Antibody Fv design against a heavy-metal-associated domain

The surface covered by the antibody was a helical face and its flanking loops on a heavy-metal-associated domain-containing protein from Alphaproteobacteria. It combined alanines and leucines with small polar residues and a few charged ones. All structures and effects here come from computed models of the interface, and none was measured.

Target sequence: MATFSIPSTSCGHCRAKVEKTIHALDAEAQIDFDMASRSINLRSRADPDSVQTALAAAGYPASLV

Starting Fv: VH: EVQLEESGPELVKPGASVKISCKASGYNLPFYVFNWLRQKPGQGLEWIGWVLGGIKRYNEKFKDKATLTADTSSSIVYMHLSSLTSDDNAVYFCTRAWNRQGKGYWGEGTLLTVSS VL: DILMTQTPLSLPVSLGDQASISCRSSQSLLDSNGNNVLEWYLQKPGQSPTLLIYKASKRASGVPDRFSGSGSGTDFTLKISRVEAEDLGVYYCFQASWNSRTFGAGTKLEVK

Modelled complex:
Amino acid sequence: MATFSIPSTSCGHCRAKVEKTIHALDAEAQIDFDMASRSINLRSRADPDSVQTALAAAGYPASLV
Amino acid sequence: EVQLEESGPELVKPGASVKISCKASGYNLPFYVFNWLRQKPGQGLEWIGWVLGGIKRYNEKFKDKATLTADTSSSIVYMHLSSLTSDDNAVYFCTRAWNRQGKGYWGEGTLLTVSS
Amino acid sequence: DILMTQTPLSLPVSLGDQASISCRSSQSLLDSNGNNVLEWYLQKPGQSPTLLIYKASKRASGVPDRFSGSGSGTDFTLKISRVEAEDLGVYYCFQASWNSRTFGAGTKLEVK
């Protein structure tokens, strides 16, 4: 399980884009959003550093905590 | 264990195109970034671009030369090189992002020779 | 683009000596995690390059502890505490930012 801080996620539209980006890498990924902290907990087969790369490419720079 | 198998050497004429493949053993696509690099004879390494499933980024120098694709079902990444000249003579490497234990993964390289 | 300046370009040594190779980037390589996206590679003659160091200071699997990486931001160093014959070859630093990646020009480590 990996935790990402994604400061630019403030709305449902942003959540949908993050989910779509991650599910394009792993359709079975489990994503738990914490909107108060603007973070996610991720369970996925996808490499966490590669997920961070995909999120950055989608316009959502993320920090792997 | 991950092994990267590149397609064999290519001998082509100026102006031609070539498609180099890199097959990853096991199911590594689209879970890891794959890079393409080149090394001209006697010279250093150049980064061409990376591919992650349908997502790609290119070195600006190569954006009109190289096209990267991935076939998830076959676990193959491809690099298509167009409008070849002798300036493209090089060995081309594919690499995969290192794992959590710090193990890197490299193909053995594909020699490309462009000659008239 | 992030330029990577590697010095020296040629480093003659005696076996058993310490070797030190410098790599400077034109922009900070600190990512939002506080990690430096800098890697060191060794290419032995006739071989594909192999990973030595990632995240500026972490040794790759199977790399002897005589190899160490240090530095942060824009200035990075690879040190080899006691050069062995198997360490000879060309060393490259590489910045692995998500949007653009760049190799240094290389440092040839060779016997005096």

H: and L: mark the antibody's heavy and light chains, and unprefixed residues belong to the target. Numbering runs sequentially along each chain and follows no antibody scheme. Each candidate was made from, and compared with, the current lead, which at first was the starting Fv.

1. The first candidate combined H:P30V and L:N33H. In CDR-H1, H:P30 had rested on L25. In CDR-L1, L:N33 had hydrogen-bonded to Q52 and the L64 backbone while packing against S63 and L64. The predicted effect was strongly negative. No reliable pose emerged, so the new contacts were unknown. A branched valine may have disturbed the heavy-chain loop, or the histidine ring may have fitted poorly where the amide had been.

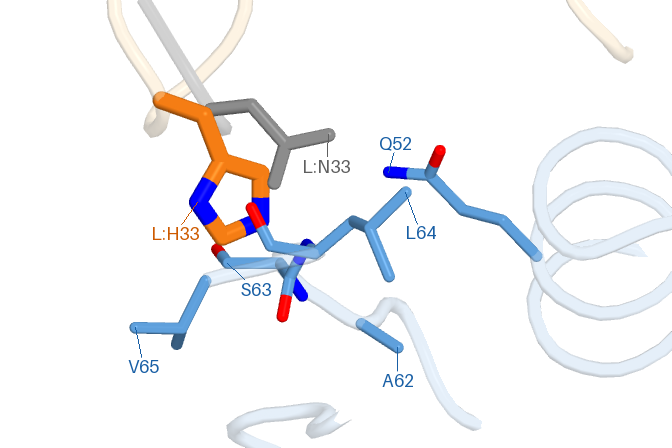
L:N33H, overlaid on the earlier design's pose near Q52, S63 and L64, with the old side chain gray, the new one orange and target residues blue. Throughout, dashed lines are the polar contacts of just the one model drawn; the text goes by what most predictions agree on, which may be fewer bonds.

2. H:F31R was paired with H:R57V. H:F31 had lain against D26, R45 and A46, with a backbone-to-backbone hydrogen bond to D47. H:R57, in CDR-H2, had touched A57 and bonded to its backbone. This candidate ranked worse, and it could not be placed on the target with confidence. Arginine would have brought positive charge near R45 as well as D26, while valine had no side-chain donor for A57. Either could have been the cost.

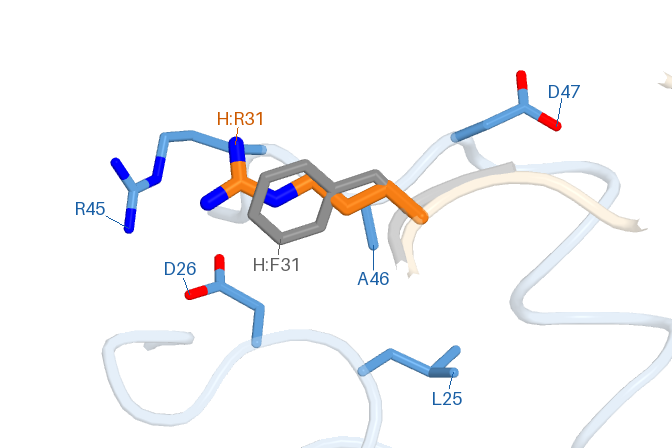
H:F31R beside D26, R45, A46 and D47.

3. H:F31E and H:Y32R changed neighbouring aromatics, the phenylalanine covering D26, R45 and A46 and the tyrosine packed against D47. The pair was predicted to be highly deleterious. The binding mode was left uncertain. Although the new charges looked complementary to R45 and D47, flexible charged side chains were probably poor substitutes for broad rings.

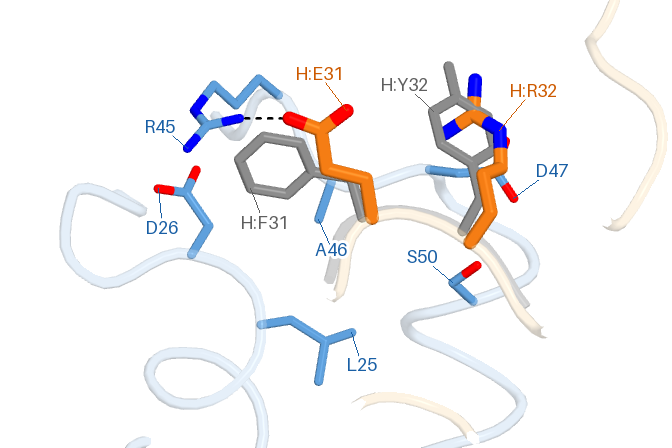
H:F31E and H:Y32R near D26, R45, A46 and D47.

4. H:F31L came with H:W50M, which replaced a CDR-H2 tryptophan lying on helix residue T53. H:F31 had again supplied the packing on the R45–A46 loop. The candidate was predicted to bind much worse, and it gave no dependable pose. Both replacements were hydrophobic, suggesting that at least one site needed the size or flatness of a ring.

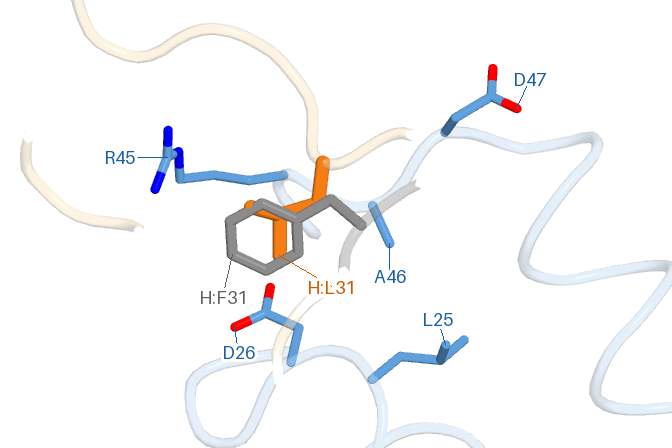
H:F31L with L25, D26, R45, A46 and D47.

5. H:P30I and L:S32V were tested together. The proline had contacted L25, and the serine had hydrogen-bonded to S63 and the A62 backbone. The result was far inferior by the score, with no trustworthy placement of the Fv. Valine removed a hydroxyl from a polar contact. Isoleucine, like the valine in candidate 1, put a β-branched residue at H:30, where it may have crowded the loop.

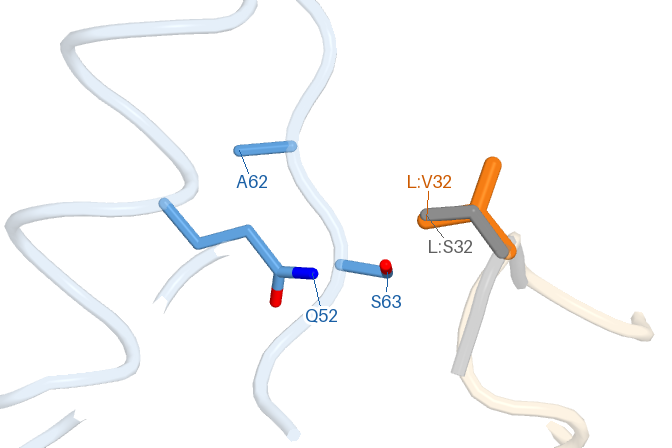
L:S32V near Q52, A62 and S63.

6. H:F31V and L:N33T shrank the residue covering D26, R45 and A46 and altered the one bonded to Q52 and L64. The predicted effect was negative. H:V31 kept the backbone bond to D47 but lost the ring's packing, and H:P30 came away from L25. L:T33 merely touched S63. Contacts had thinned at both ends of the site, which plausibly explained the decline.

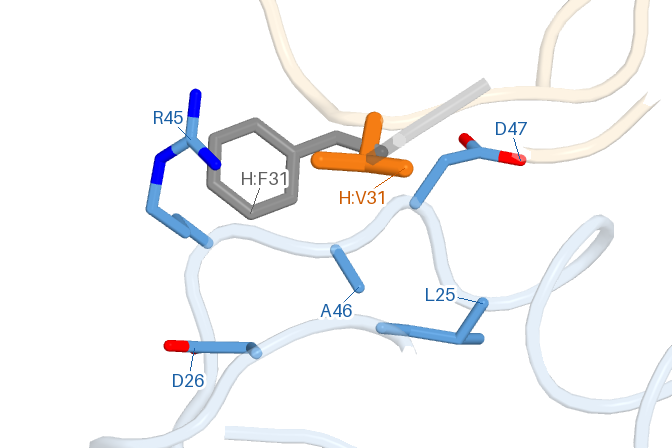
H:F31V beside D26, R45, A46 and D47.

7. The replacements were H:V33D and L:S32P. H:V33 had packed on S50 and T53 and bonded to S50 through its backbone, while L:S32 had bonded to A62 and S63. This candidate ranked far worse, and its pose was unresolved. Aspartate may have placed an unpaired charge against the helix, near acidic D47. Proline offered neither a hydroxyl nor a backbone NH.

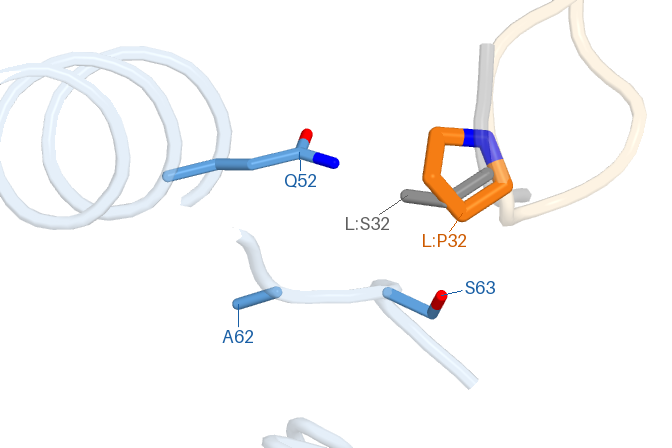
L:S32P, overlaid on the earlier design's pose, with Q52, A62 and S63.

8. H:Y32D was combined with H:L52V. The tyrosine had rested on D47, and the CDR-H2 leucine had spanned L25, S50 and A54. The combination was predicted to be deleterious. Without a credible pose, the reasons remained conjecture: aspartate could have repelled D47, and valine may have been too short to bridge the patch that leucine covered.

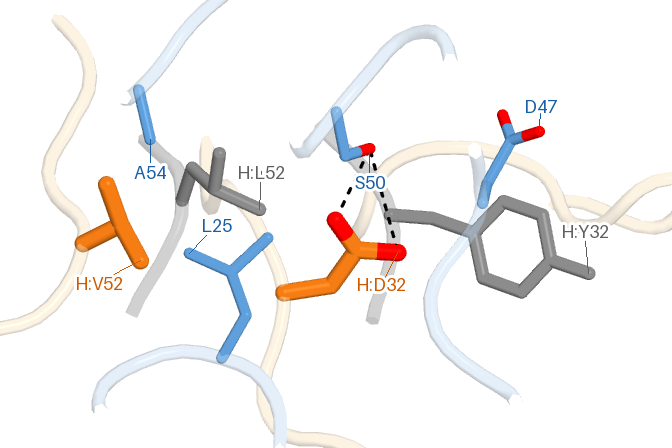
H:L52V and H:Y32D near L25, D47, S50 and A54.

9. H:P30S changed the proline on L25, and L:W98A changed a CDR-L3 tryptophan lying over A56 and A57. The candidate was predicted to bind better and became the current lead. H:S30 still touched L25, L:A98 kept contact with A56, and H:W50 now reached A57. Removing the bulky ring may have let the helix settle differently, or serine may have relaxed CDR-H1. Their contributions could not be separated.

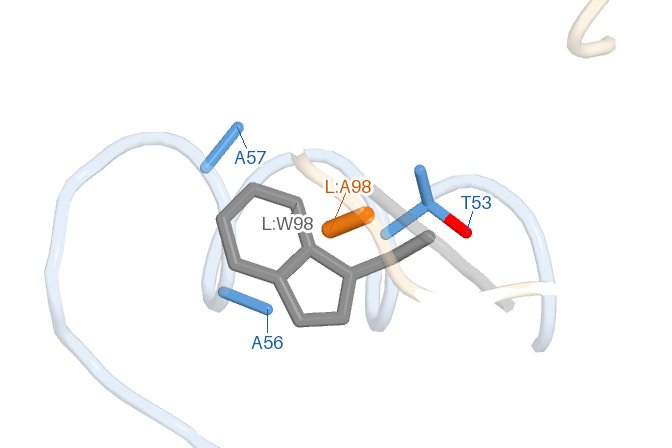
L:W98A with T53, A56 and A57.

10. H:W98T and L:N99L altered both CDR3 loops. The heavy-chain tryptophan had made no consistent target contact, and the asparagine had only grazed A56 and A57. The predicted effect was positive, and both replacements were carried forward. L:L99 packed on those alanines, whereas H:T98 stayed clear of the target. H:R100 gained packing on D49 and L:S32 a hydrogen bond to S63, while H:W50 left A57 and L:N33 left S63. Leucine probably suited the alanine methyl groups better than a polar amide did, though threonine may have helped by reshaping CDR-H3.

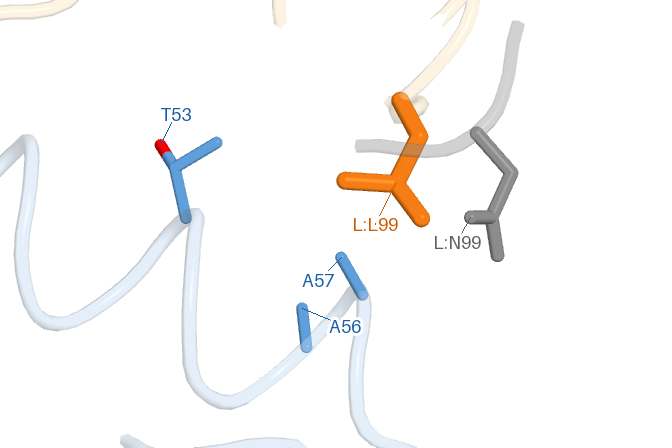
L:N99L with T53, A56 and A57.

11. H:Y32S and H:R100H replaced the tyrosine on D47 and a CDR-H3 arginine that had packed on D49 and L64, with a backbone bond to D49. The candidate was inferior by the score. H:S32 hydrogen-bonded to D47. H:H100 kept the backbone bond, added a side-chain bond to D49 and packed on P48 instead, while L:N33 picked up packing on L64. The new polar contacts apparently did not repay the loss of the ring and of arginine's long reach.

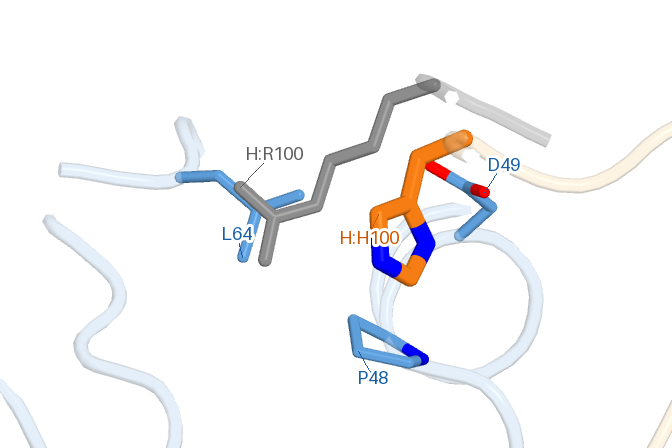
H:R100H near P48, D49 and L64.

12. L:S32Q and L:N33Q lengthened the CDR-L1 residues that had hydrogen-bonded to S63 and the L64 backbone, respectively. The change was predicted to be neutral, and the current lead stayed in place. L:Q32 preserved the S63 bond, and L:Q33 traded its bond for packing on S63 and L64. This edge of the site seemed to have room for longer polar side chains.

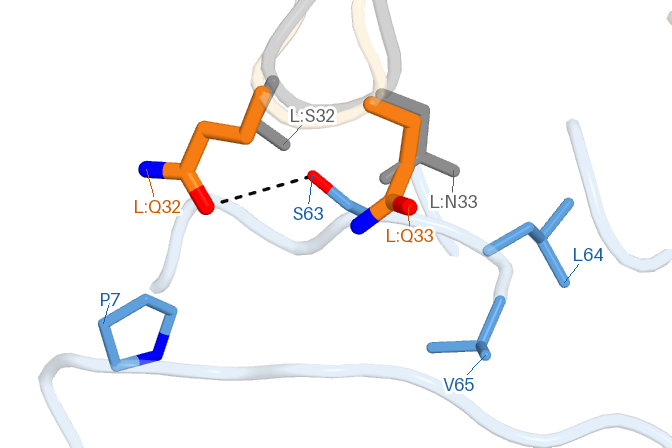
L:N33Q and L:S32Q beside P7, S63, L64 and V65.

13. H:Y32K and H:N99K put lysines in place of the tyrosine on D47 and a CDR-H3 asparagine that had brushed D47 and D49. This candidate ranked far worse. H:K32 packed on D47 and H:K99 only skimmed D49, with no salt bridge seen for either. L:N33 gained packing on L64, but H:V33 lost both its packing and its backbone bond to S50. The lysines may have shifted CDR-H1 off the helix.

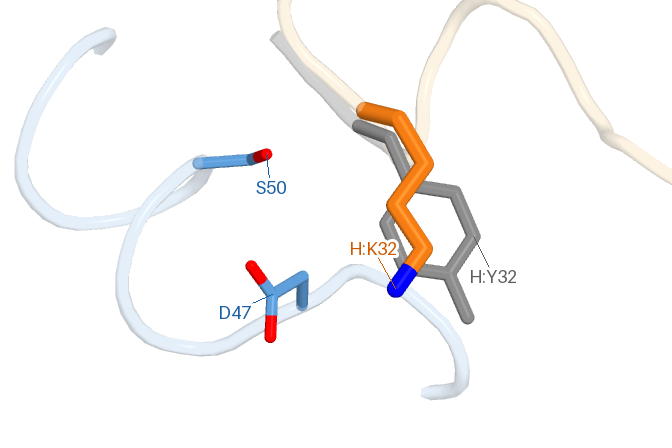
H:Y32K near D47 and S50.

14. H:N99P was paired with L:A96L in CDR-L3. The asparagine had been in marginal contact with D47 and D49, and the alanine had no lasting target contact. The candidate ranked about level with the current lead and was not adopted. H:P99 just reached D47, and L:L96 remained off the target. Elsewhere, H:R100 gained contact with P48, and L:S32 and L:N33 added contacts with S63. These additions brought no net gain, and both replaced positions appeared peripheral.

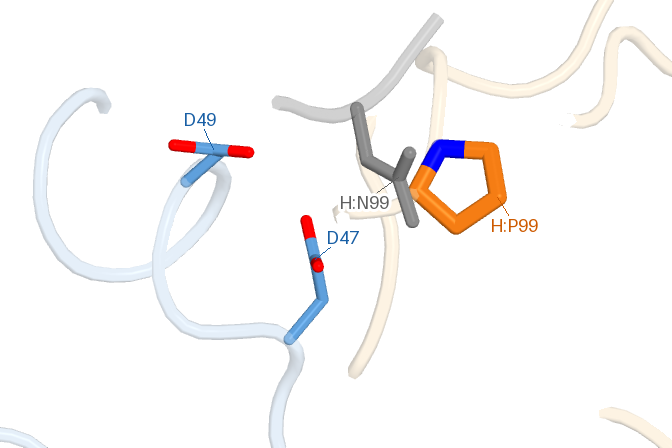
H:N99P near D47 and D49.

15. H:F34M in CDR-H1 and H:G54A in CDR-H2 changed residues that had made no persistent contact with the target. The pair was predicted to be beneficial and was kept. Neither new residue engaged the target, so contacts did not explain the gain. Methionine may have improved packing beneath CDR-H1, or alanine may have stiffened CDR-H2.

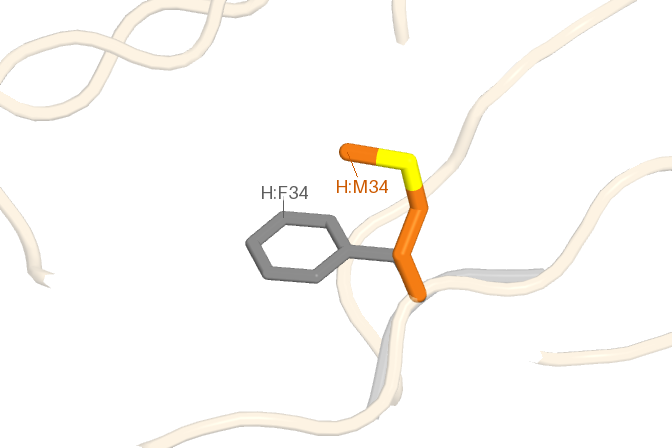
H:F34M, with no target residue close enough to be drawn.

Candidate 15 was the best design overall. It carried H:P30S, H:F34M, H:G54A, H:W98T, L:W98A and L:N99L, had a confidently modelled interface, and was predicted to bind far better than the starting Fv.

Final Fv: VH: EVQLEESGPELVKPGASVKISCKASGYNLSFYVMNWLRQKPGQGLEWIGWVLGAIKRYNEKFKDKATLTADTSSSIVYMHLSSLTSDDNAVYFCTRATNRQGKGYWGEGTLLTVSS VL: DILMTQTPLSLPVSLGDQASISCRSSQSLLDSNGNNVLEWYLQKPGQSPTLLIYKASKRASGVPDRFSGSGSGTDFTLKISRVEAEDLGVYYCFQASALSRTFGAGTKLEVK

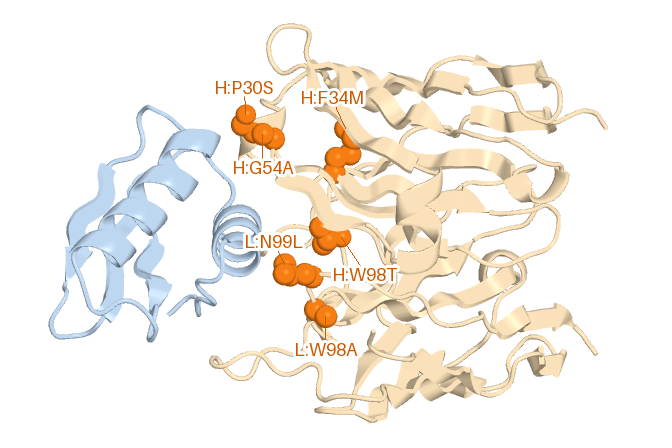
The final complex, with the target pale blue, the Fv pale orange and side chains that differ from the start shown as orange spheres.

Because replacements always came in pairs, the preferences at single positions were inferences. The predictions favored an aromatic core in CDR-H1, with H:F31 covering L25, D26, R45 and A46 and H:Y32 lying on D47. Backbone hydrogen bonds from H:F31 to D47 and H:V33 to S50 held this loop in register. Along the helix, they favored nonpolar packing: H:V33 and H:W50 on T53, H:L52 and H:I55 on A54, and L:L99 on A56 and A57, next to a small residue at L:98. The long H:R100 suited D49 and L64, serine suited H:30, and polar residues at L:32 and L:33 suited S63 and L64, where glutamines were also tolerated.

The predictions argued against shrinking or charging the CDR-H1 aromatics, even to complement a nearby target charge. They also disfavored candidates with a β-branched residue at H:30, aspartate at H:33, smaller side chains at H:50 or H:52, or valine or proline at L:32. Overall, they favored keeping the rings and backbone bonds, covering the helix alanines with an aliphatic side chain, and adjusting loop residues just behind the interface.